Changing an antibody Fv against a Bacteroidota N-acetyltransferase

The target is an N-acetyltransferase from Bacteroidota: MKEAFNDIPLRNNKADNRFEMTFENYVSFIEYDQAGDTVSLLHTEVDPALEGKGVGTALVEKVLTEIEKREGKLIPLCPFVVAYIKRHPEWERLIVA

The starting Fv, numbered sequentially along each chain: VH: QVQLQESGPGLVAPSQSLSITCTVSGFSLTKYFVNWVRQPPGKGLEWLGMITVVGTTYYNSALKSRLSISKDNSKSQVFLKMNSLHTDDTARYYCARGVLLLFDYWGQGTTVTVSS VL: DIVLTQSPASLSASVGETVTITCRASGNIYDSVAWYQQKQGKSPQLLVYYNDDLEDGVPSRFSGSGSGTQYSLKINSLQPDDFGSYYCQHMYYRATFGGGTKLEIK

In silico complex, binder last:
Amino acid sequence: MKEAFNDIPLRNNKADNRFEMTFENYVSFIEYDQAGDTVSLLHTEVDPALEGKGVGTALVEKVLTEIEKREGKLIPLCPFVVAYIKRHPEWERLIVA
Amino acid sequence: QVQLQESGPGLVAPSQSLSITCTVSGFSLTKYFVNWVRQPPGKGLEWLGMITVVGTTYYNSALKSRLSISKDNSKSQVFLKMNSLHTDDTARYYCARGVLLLFDYWGQGTTVTVSS
Amino acid sequence: DIVLTQSPASLSASVGETVTITCRASGNIYDSVAWYQQKQGKSPQLLVYYNDDLEDGVPSRFSGSGSGTQYSLKINSLQPDDFGSYYCQHMYYRATFGGGTKLEIK
């Protein structure tokens, strides 16, 4: 994750079931579904204005870190998150199994 | 041996409900998803829905209002129910083991004909 | 939901030829594509997952490639056993299949 994102907070928007990150006045998010201690990550949206800046990667890393901090389990059902975990296989430790 | 086997009614009248049971062996429903896929005669594959290891379900958005998937882990069974059948629901119905959304083992399928 | 457009719908080729089947996604699917073979009267069988990973037991003459929104399945040196239908699928929680490609061997 680029250092520019270190101080940007991750917001848990429980009303819309989205983990959110605001960068340069654009909101990017991962939609989720919660069942007990298990979080399914369903859809990732990065604003087109932010493409190529590493926002999606930062968002995924912050979300996975938050799930781990909460001692949660993961079901990755979003292509962006699946691709991230394939590149960073250490996160497979969170996947429910 | 990983195996999945579908069992269904064969013939069902329109407006009635379809119930199909997928019986699995060689793996645990607590470790693998199960997906339902159908194929109308001479046509392509259509994903219907899945049930995750923790029992959460997801459905084809066009069919969601008519579908229900459930399972019994101790009996190694997954159940598909579809309400309000049309003749267009005539198809071969498969269950498939999911490593997440990758369908590595399939049942042989069961044919359901919707006709009066 | 992502829509997969598969082409061609059918093709004929001789034993020993090389063929390519394409799958176009309506949005980026980040290599999360799988390919299945279905022989007449049989269940589908997984060939390729994560774009270019071969399932165990699948001959190396099958290969997947692509990125972004465009993906392909290539079959080198066609064998008589390769005829049937081929489907792409994206690996998303509302999975969808391409429309299929029927491969006829002359």
């Amino acid at each position: 994750m680029k250092e520019a994102f270190n101080d940007i907070p991750l917001r848990n928007n429980k009303a819309d079931n989205r983990f959110e990150m605001t960068f340069e006045n654009y909101v990017s998010f991962i939609e989720y579904d919660q069942a007990g201690d298990t979080v399914s990550l369903l859809h990732t949206e990065v604003d087109p204005a932010l493409e190529g800046k590493g926002v999606g990667t930062a968002l995924v890393e912050k979300v996975l870190t938050e799930i781990e901090k909460r001692e949660g389990k993961l079901i990755p059902l979003c292509p962006f998150v699946v691709a991230y975990i394939k590149r960073h296989p250490e996160w497979e430790r969170l996947i429910v199994a | 041996q990983v195996q999945l086997q579908e069992s269904g009614p064969g013939l069902v009248a329109p407006s009635q409900s379809l119930s199909i049971t997928c019986t699995v062996s060689g793996f645990s429903l607590t470790k693998y998803f199960v997906n339902w896929v159908r194929q109308p005669p001479g046509k392509g594959l259509e994903w219907l829905g899945m049930i995750t290891v923790v029992g959460t379900t997801y459905y084809n958005s066009a069919l969601k209002s008519r579908l229900s998937i459930s399972k019994d882990n101790s009996k190694s069974q997954v159940f598909l129910k579809m309400n309000s059948l049309h003749t267009d629901d005539t198809a071969r119905y498969y269950c498939a083991r999911g490593v997440l959304l990758l369908f590595d083992y399939w049942g042989q399928g069961t044919t359901v004909t919707v006709s009066s | 939901d992502i829509v997969l457009t598969q082409s061609p719908a059918s093709l004929s080729a001789s034993v020993g030829e090389t063929v390519t089947i394409t799958c176009r996604a309506s949005g980026n699917i980040y290599d999360s594509v799988a390919w299945y073979q279905q022989k007449q009267g049989k269940s589908p069988q997984l060939l390729v997952y994560y774009n270019d990973d071969l399932e165990d037991g699948v001959p190396s003459r099958f290969s997947g490639s692509g990125s972004g929104t465009q993906y392909s399945l290539k079959i080198n040196s066609l064998q008589p056993d390769d005829f049937g239908s081929y489907y792409c699928q994206h690996m998303y929680y509302r999975a969808t299949f391409g429309g299929g490609t029927k491969l006829e061997i002359k």

All structures and binding outcomes here are computed predictions, and none was tested by experiment.

The first step combined VH Phe33Val with VL Ser32Leu. The phenylalanine had rested on target Ile75 and Leu77, and the serine on target Pro79. The pair came out far behind the starting design in the prediction. Leu32 still met Pro79, but Val33 had no steady contact, and VH Leu100 lost target Pro76. Removing a ring from a hydrophobic patch and crowding Pro79 could both have contributed.

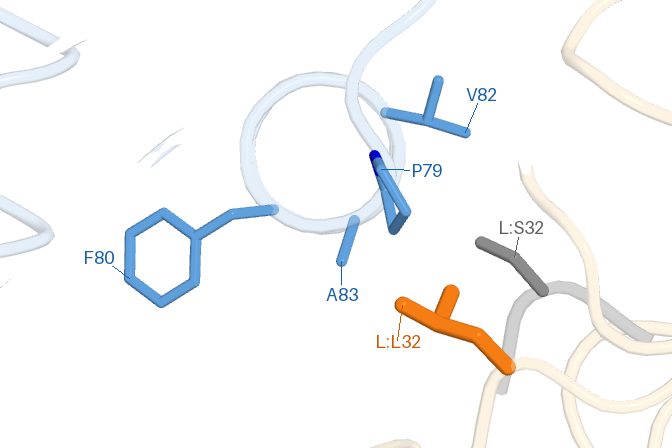
VL Ser32Leu near target Pro79, Phe80, Val82 and Ala83, with the old side chain gray, the new one orange and target residues blue. These views use one predicted model apiece and draw its polar contacts as dashes; the description keeps to bonds found in a majority of the models.

Step 2 returned to the starting design and made only VL Ser32Asp, at the serine beside target Pro79. Predicted affinity decreased sharply. The aspartate kept that contact but found no polar partner. This spot probably suits a small, neutral residue, since burying a carboxylate against proline sheds water with nothing in return.

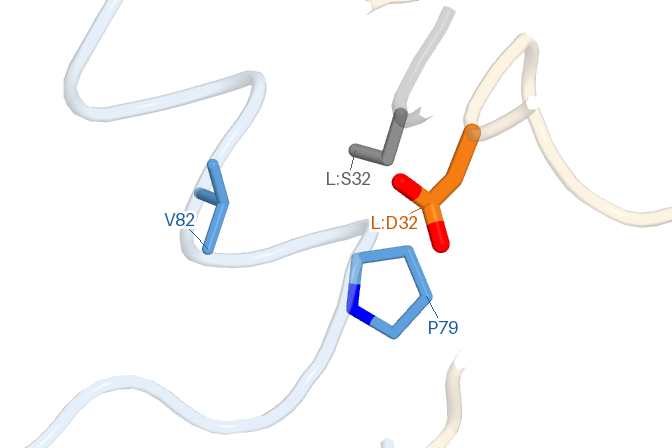
VL Ser32Asp with target Pro79 and Val82.

Step 3 made VL Asp53Glu, Tyr92Phe and Tyr93Trp. Asp53 had formed a salt bridge with target Lys86, Tyr92 had grazed target Leu42, His43, Leu77 and Pro79, and Tyr93 had lain against Leu42 and Leu77. The set was predicted to bind more weakly. Glu53 kept the bridge, Phe92 packed on target Leu77, Pro79 and Val82, and Trp93 added a backbone hydrogen bond to Leu77, while VL Ser32 lost Pro79. These mostly richer contacts do not explain the decline.

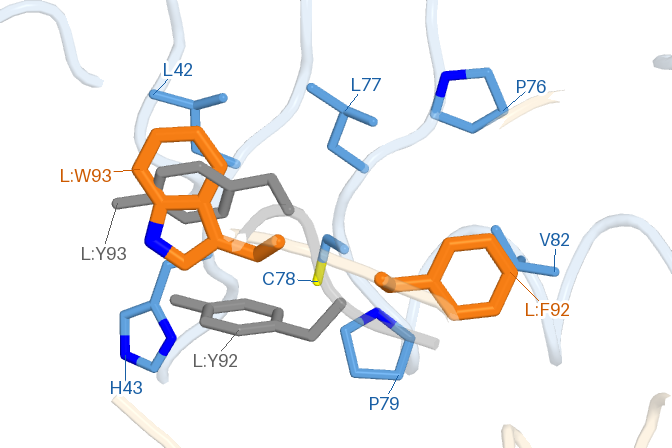
VL Tyr92Phe and Tyr93Trp around target Leu42, His43, Leu77, Pro79 and Val82.

Step 4 tried VL Tyr30Leu, where the tyrosine had no lasting contact with the target. The change was predicted to be tolerated, with no clear gain, and the starting design remained the running best. Leucine reached target Phe80, a reasonable nonpolar match that apparently added little.

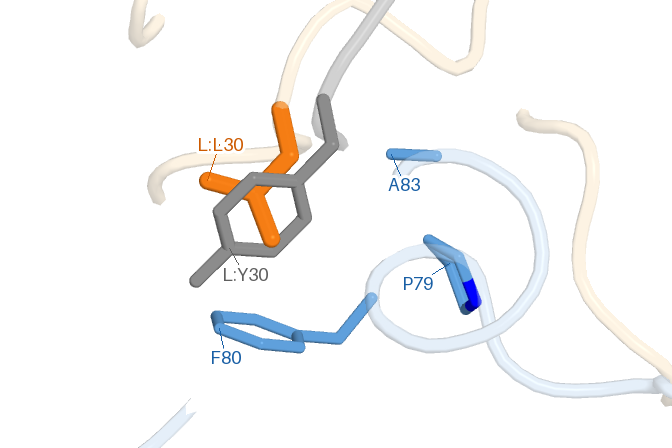
VL Tyr30Leu near target Pro79, Phe80 and Ala83.

Step 5 grouped VL Val33Ala, Asn51Ala and Asp53Glu. Of the old residues, only Asp53 had engaged the target steadily, through Lys86. Predicted affinity increased, and this became the running best. Glu53 preserved the salt bridge, neither alanine made a steady contact, and VH Leu101 gained target Val82. Smaller supporting residues may have let the loops settle, or the longer acid may have reached the lysine more easily; their shares cannot be separated.

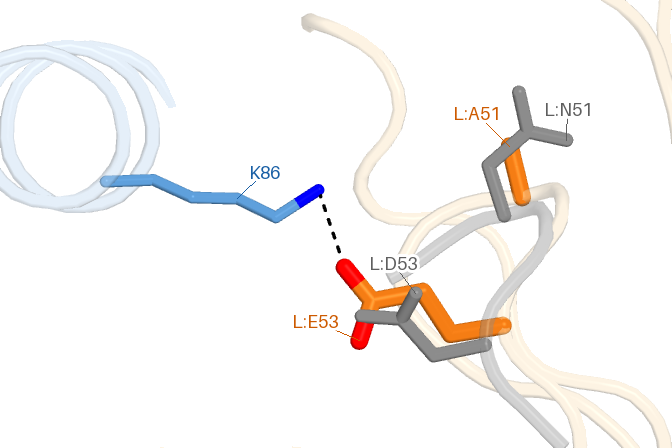
VL Asp53Glu and Asn51Ala with target Lys86.

On that new background, step 6 introduced VH Tyr58Lys, VH Leu101Phe and VL Ile29Val. Tyr58 had hydrogen-bonded to target Asp33 and leaned on target Leu42 and Leu77. Leu101 had touched target Leu77, Pro79 and Val82, and Ile29 had just brushed Pro79. The predicted effect was strongly negative. No reliable binding arrangement emerged, so the new contacts are unknown. Losing the tyrosine ring and enlarging a well-fitted leucine are both plausible causes.

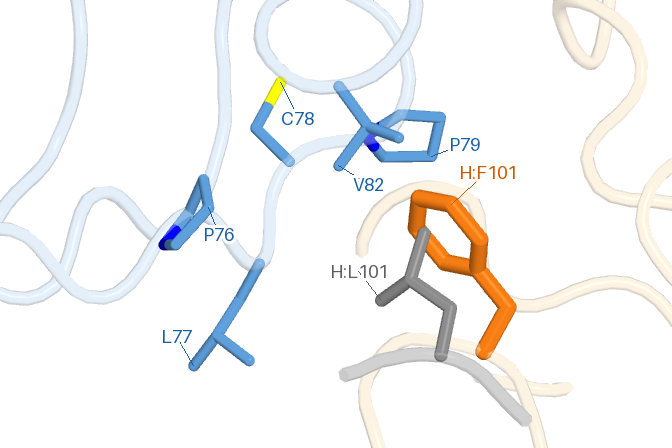
VH Leu101Phe with target Pro76, Leu77, Cys78, Pro79 and Val82.

Step 7 paired VH Thr56Ser with VL Tyr92Asp. The threonine had lightly touched target Asp33 and Ala35, and the tyrosine had rested on target Pro79. This variant came out ahead in the prediction, and both changes were carried forward. Ser56 made the same faint contacts, while Asp92 kept Pro79 and formed a hydrogen bond to target His43. A carboxylate is a good acceptor for histidine, which makes this bond the likelier explanation, although neither change was tried alone.

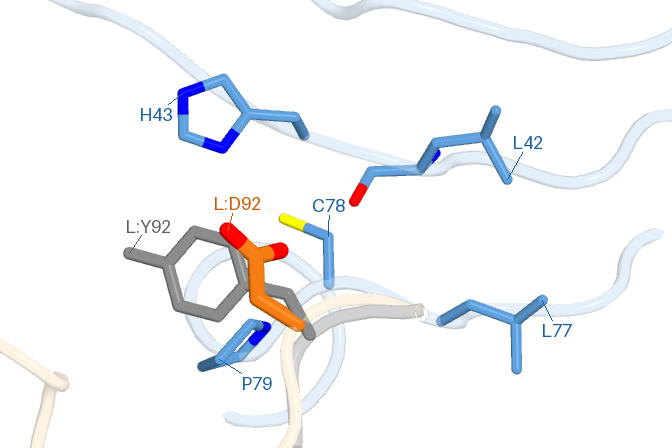
VL Tyr92Asp with target Leu42, His43, Leu77 and Pro79.

Step 8 made VH Tyr58His and VL Tyr50Phe. Tyr58 had bonded to target Asp33 and covered target Leu42 and Leu77, while Tyr50 had lain along target Val82 and Lys86. The result was predicted to bind much more weakly. Phe50 retained its neighbors and added target Ala83, but His58 lost the hydrogen bond and scarcely reached the leucines. Suspicion falls on histidine, a smaller and more polar cover for that patch.

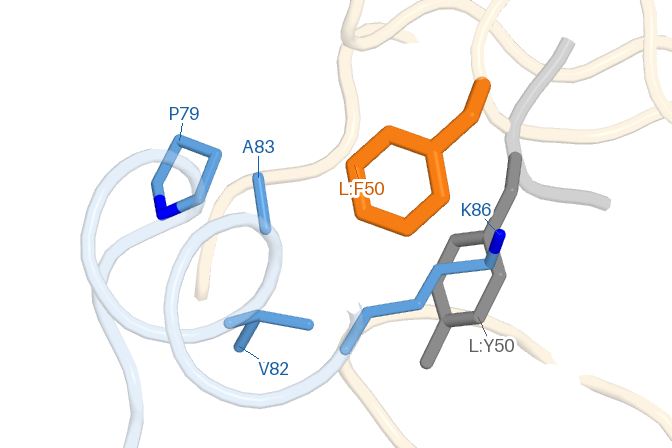
VL Tyr50Phe with target Pro79, Val82, Ala83 and Lys86.

Step 9 brought together VH Phe33His, VH Phe103Trp and VL Glu55Ala. Phe33 had sat on target Ile75 and Leu77, and the other two had no steady contact. Predicted affinity was essentially unchanged, so the running best stayed. His33 only skimmed those residues, and Trp103 and Ala55 remained out of steady contact. VH Val54 gained Ile75, but several contacts disappeared, including the bond from VL Asp92 to target His43. Gains and losses may have offset each other.

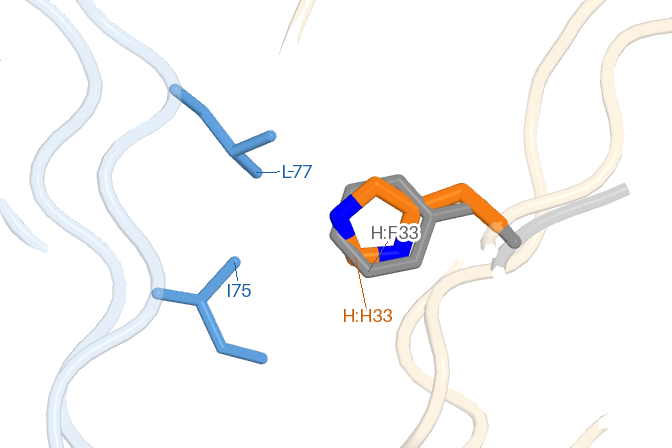
VH Phe33His with target Ile75 and Leu77.

Step 10 tested VH Val53Tyr, replacing a valine that touched target Val96. The change was predicted to be damaging. Tyrosine packed on target Ile75 and Val96 and hydrogen-bonded to the Val96 backbone, yet VH Leu101 lost target Pro79 and VL Asp92 lost its bond to target His43. The larger residue may have shifted the Fv, improving one edge at the expense of the center.

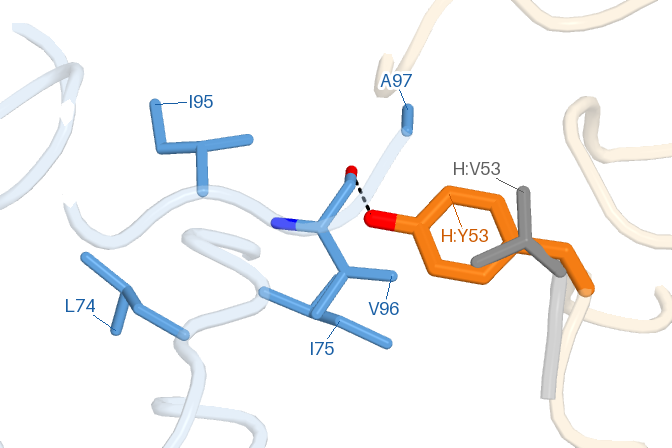
VH Val53Tyr with target Ile75, Ile95, Val96 and Ala97.

Step 11 was VL Tyr30Lys. In the running best, this tyrosine now lay against target Pro79 and Phe80. Predicted affinity decreased steeply. Lysine made no steady contact, VH Leu100 left target Pro76, and the hydrogen bonds from VL Asp92 and Tyr93 to target His43 and Leu77 were lost. Given that leucine had been tolerated earlier, this position seems to need a hydrophobic surface, which a flexible, charged side chain supplies poorly.

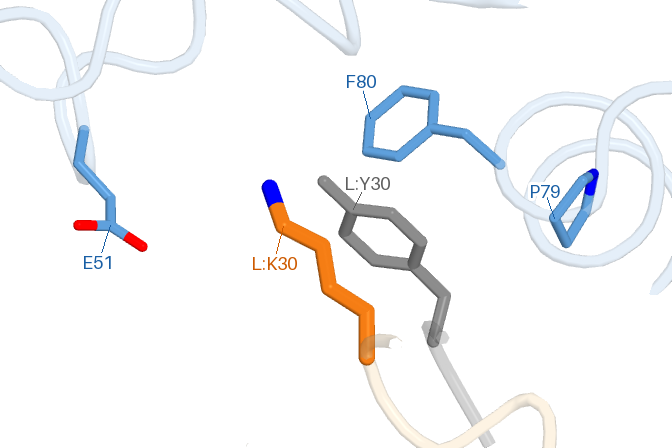
VL Tyr30Lys with target Glu51, Pro79 and Phe80.

Step 12 made VH Phe33His by itself, again replacing the ring on target Ile75 and Leu77. The change was predicted to be advantageous and joined the running best. His33 packed on target Ile75 and Ala97 and hydrogen-bonded to the Ala97 backbone. VH Val53 moved from target Val96 to Ala97, and VH Val54 gained Ile75. Histidine probably works here by keeping a flat ring while adding a polar bond. Its companions in step 9 appear to have masked that benefit.

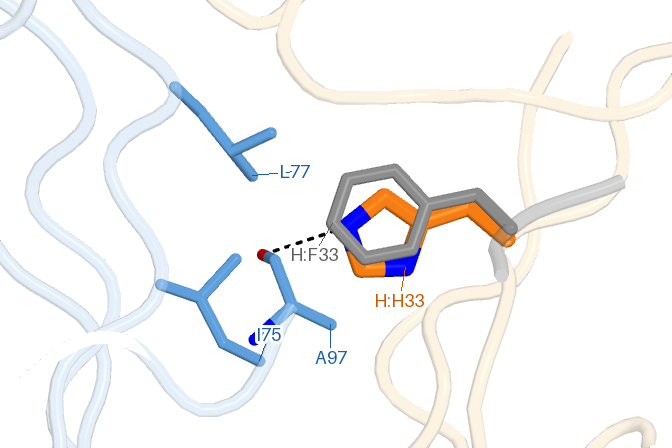
VH Phe33His with target Ile75, Leu77 and Ala97.

Step 13 combined VH Val54His, VL Tyr30Lys and VL Ser32Phe. Val54 had contacted target Ala35, Thr38 and Ile75, Tyr30 had covered target Pro79 and Phe80, and Ser32 had barely met Pro79. The variant fell far behind in the prediction. His54 kept only Thr38, and Lys30 merely brushed target Glu51. Phe32 spread over target Pro79, Phe80 and Ala83, but VH His33 lost Ile75 and VH Leu100 lost target Pro76. Lys30, already harmful alone in the prediction, could account for much of this.

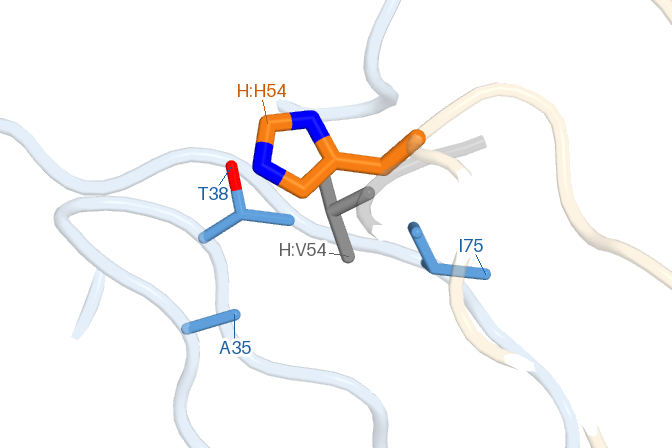
VH Val54His with target Ala35, Thr38 and Ile75.

Step 14 made VH Thr52Tyr, VH Tyr58Asp and VL Asp92Glu. Thr52 had grazed target Ile75 and Leu77, Tyr58 had engaged target Asp33 and Leu42, and Asp92 had bonded to target His43 beside Pro79. The changes were predicted to be severely damaging. The complex had no dependable modelled arrangement. An acid facing target Asp33 would be expected to repel it, though extra bulk at VH 52 or extra length at VL 92 may also have mattered.

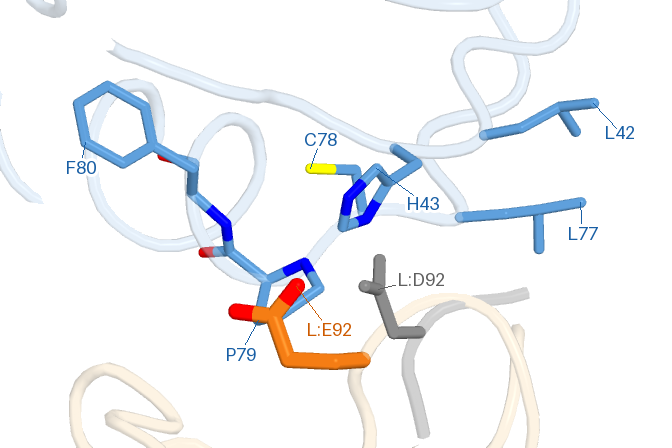
VL Asp92Glu, laid onto the earlier design's pose, with target Leu42, His43, Leu77 and Pro79.

Step 15 introduced VH Tyr58Phe, VL Tyr30Phe and VL Tyr50Phe. These tyrosines had touched target Asp33 and Leu42, Pro79 and Phe80, and Val82 and Lys86, respectively. The predicted effect was neutral, and the running best was kept. Every ring held its neighbors, and Phe58 added target Leu77 while giving up the hydrogen bond to Asp33. The rings thus seem to matter more than their hydroxyls, which also points to His58 as the problem in step 8.

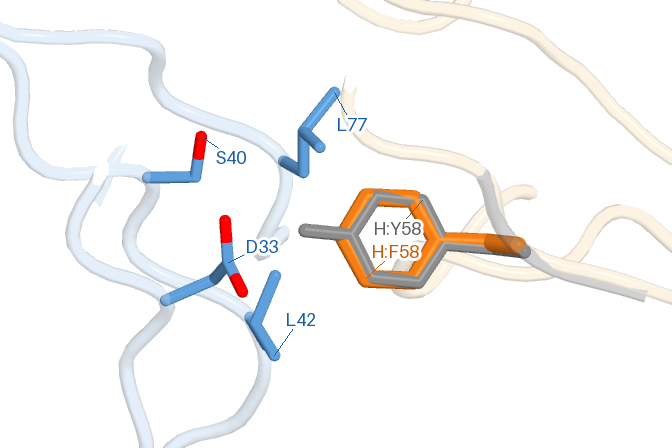
VH Tyr58Phe with target Asp33, Ser40, Leu42 and Leu77.

Step 16 made VH Thr52Ala, VL His90Asn and VL Tyr93Leu. Thr52 had skimmed target Ile75 and Leu77, and His90 had touched target Pro79. Tyr93 had packed on target Leu42, His43 and Leu77, with a backbone hydrogen bond to Leu77. Predicted affinity decreased. Ala52 and Asn90 had no steady contacts, Leu93 kept only its packing on the two leucines, and VL Asp92 lost His43. Shrinking these side chains together probably loosened the fit.

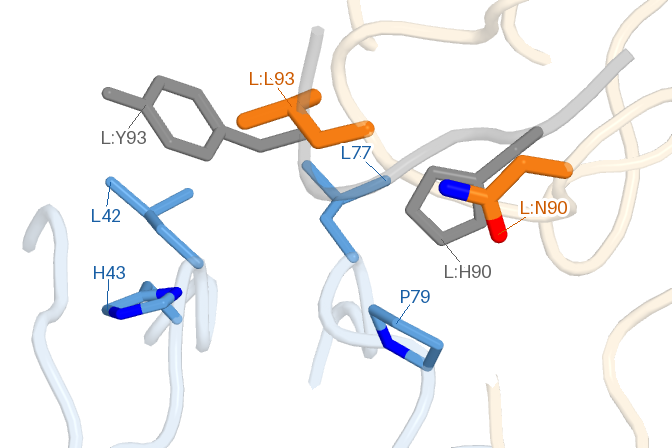
VL Tyr93Leu and His90Asn with target Leu42, His43, Leu77 and Pro79.

The best design overall came from step 12 and was predicted to bind far more tightly than the start. It carried VH Phe33His and Thr56Ser, with VL Val33Ala, Asn51Ala, Asp53Glu and Tyr92Asp.

Its sequence: VH: QVQLQESGPGLVAPSQSLSITCTVSGFSLTKYHVNWVRQPPGKGLEWLGMITVVGSTYYNSALKSRLSISKDNSKSQVFLKMNSLHTDDTARYYCARGVLLLFDYWGQGTTVTVSS VL: DIVLTQSPASLSASVGETVTITCRASGNIYDSAAWYQQKQGKSPQLLVYYADELEDGVPSRFSGSGSGTQYSLKINSLQPDDFGSYYCQHMDYRATFGGGTKLEIK

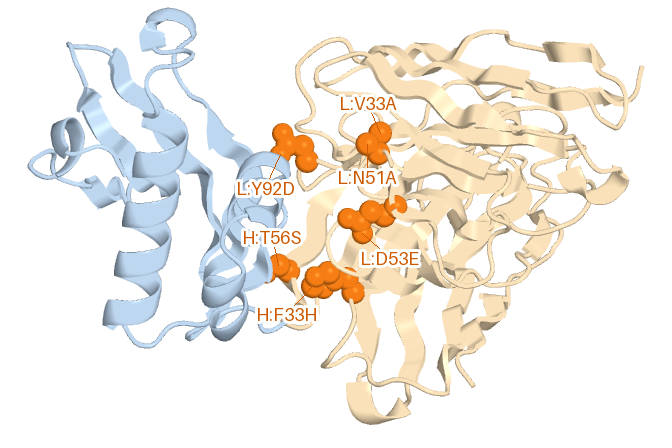
The final complex, with the target pale blue, the binder pale orange and side chains that differ from the start as orange spheres.

The predictions favor a binder that covers the target's hydrophobic stretch from Ile75 to Val82. VH Met50, Leu100 and Leu101 supplied nonpolar packing there, with VL His90 on target Pro79 and compact valines at VH 53 and 54 along the edge. Tyrosine or phenylalanine suited VH 58 on target Leu42, VL 30 on target Pro79 and Phe80, and VL 50 on target Val82 and Lys86. Tyrosine was the preferred residue at VL 93, over target Leu42 and Leu77.

Around that core, the predictions favor polar groups with specific partners: histidine at VH 33 for the target Ala97 backbone, aspartate at VL 92 for target His43, and an acid at VL 53 for target Lys86. VH Ser56 and Tyr58 both hydrogen-bonded to target Asp33 in the final model. The predictions argue against lysine at VL 30, tyrosine at VH 53 and aspartate at VL 32, where serine fared best. Less directly, they also disfavor histidine or a charged residue at VH 58, and any change that gains local contacts while loosening the hold on target His43 and Pro79.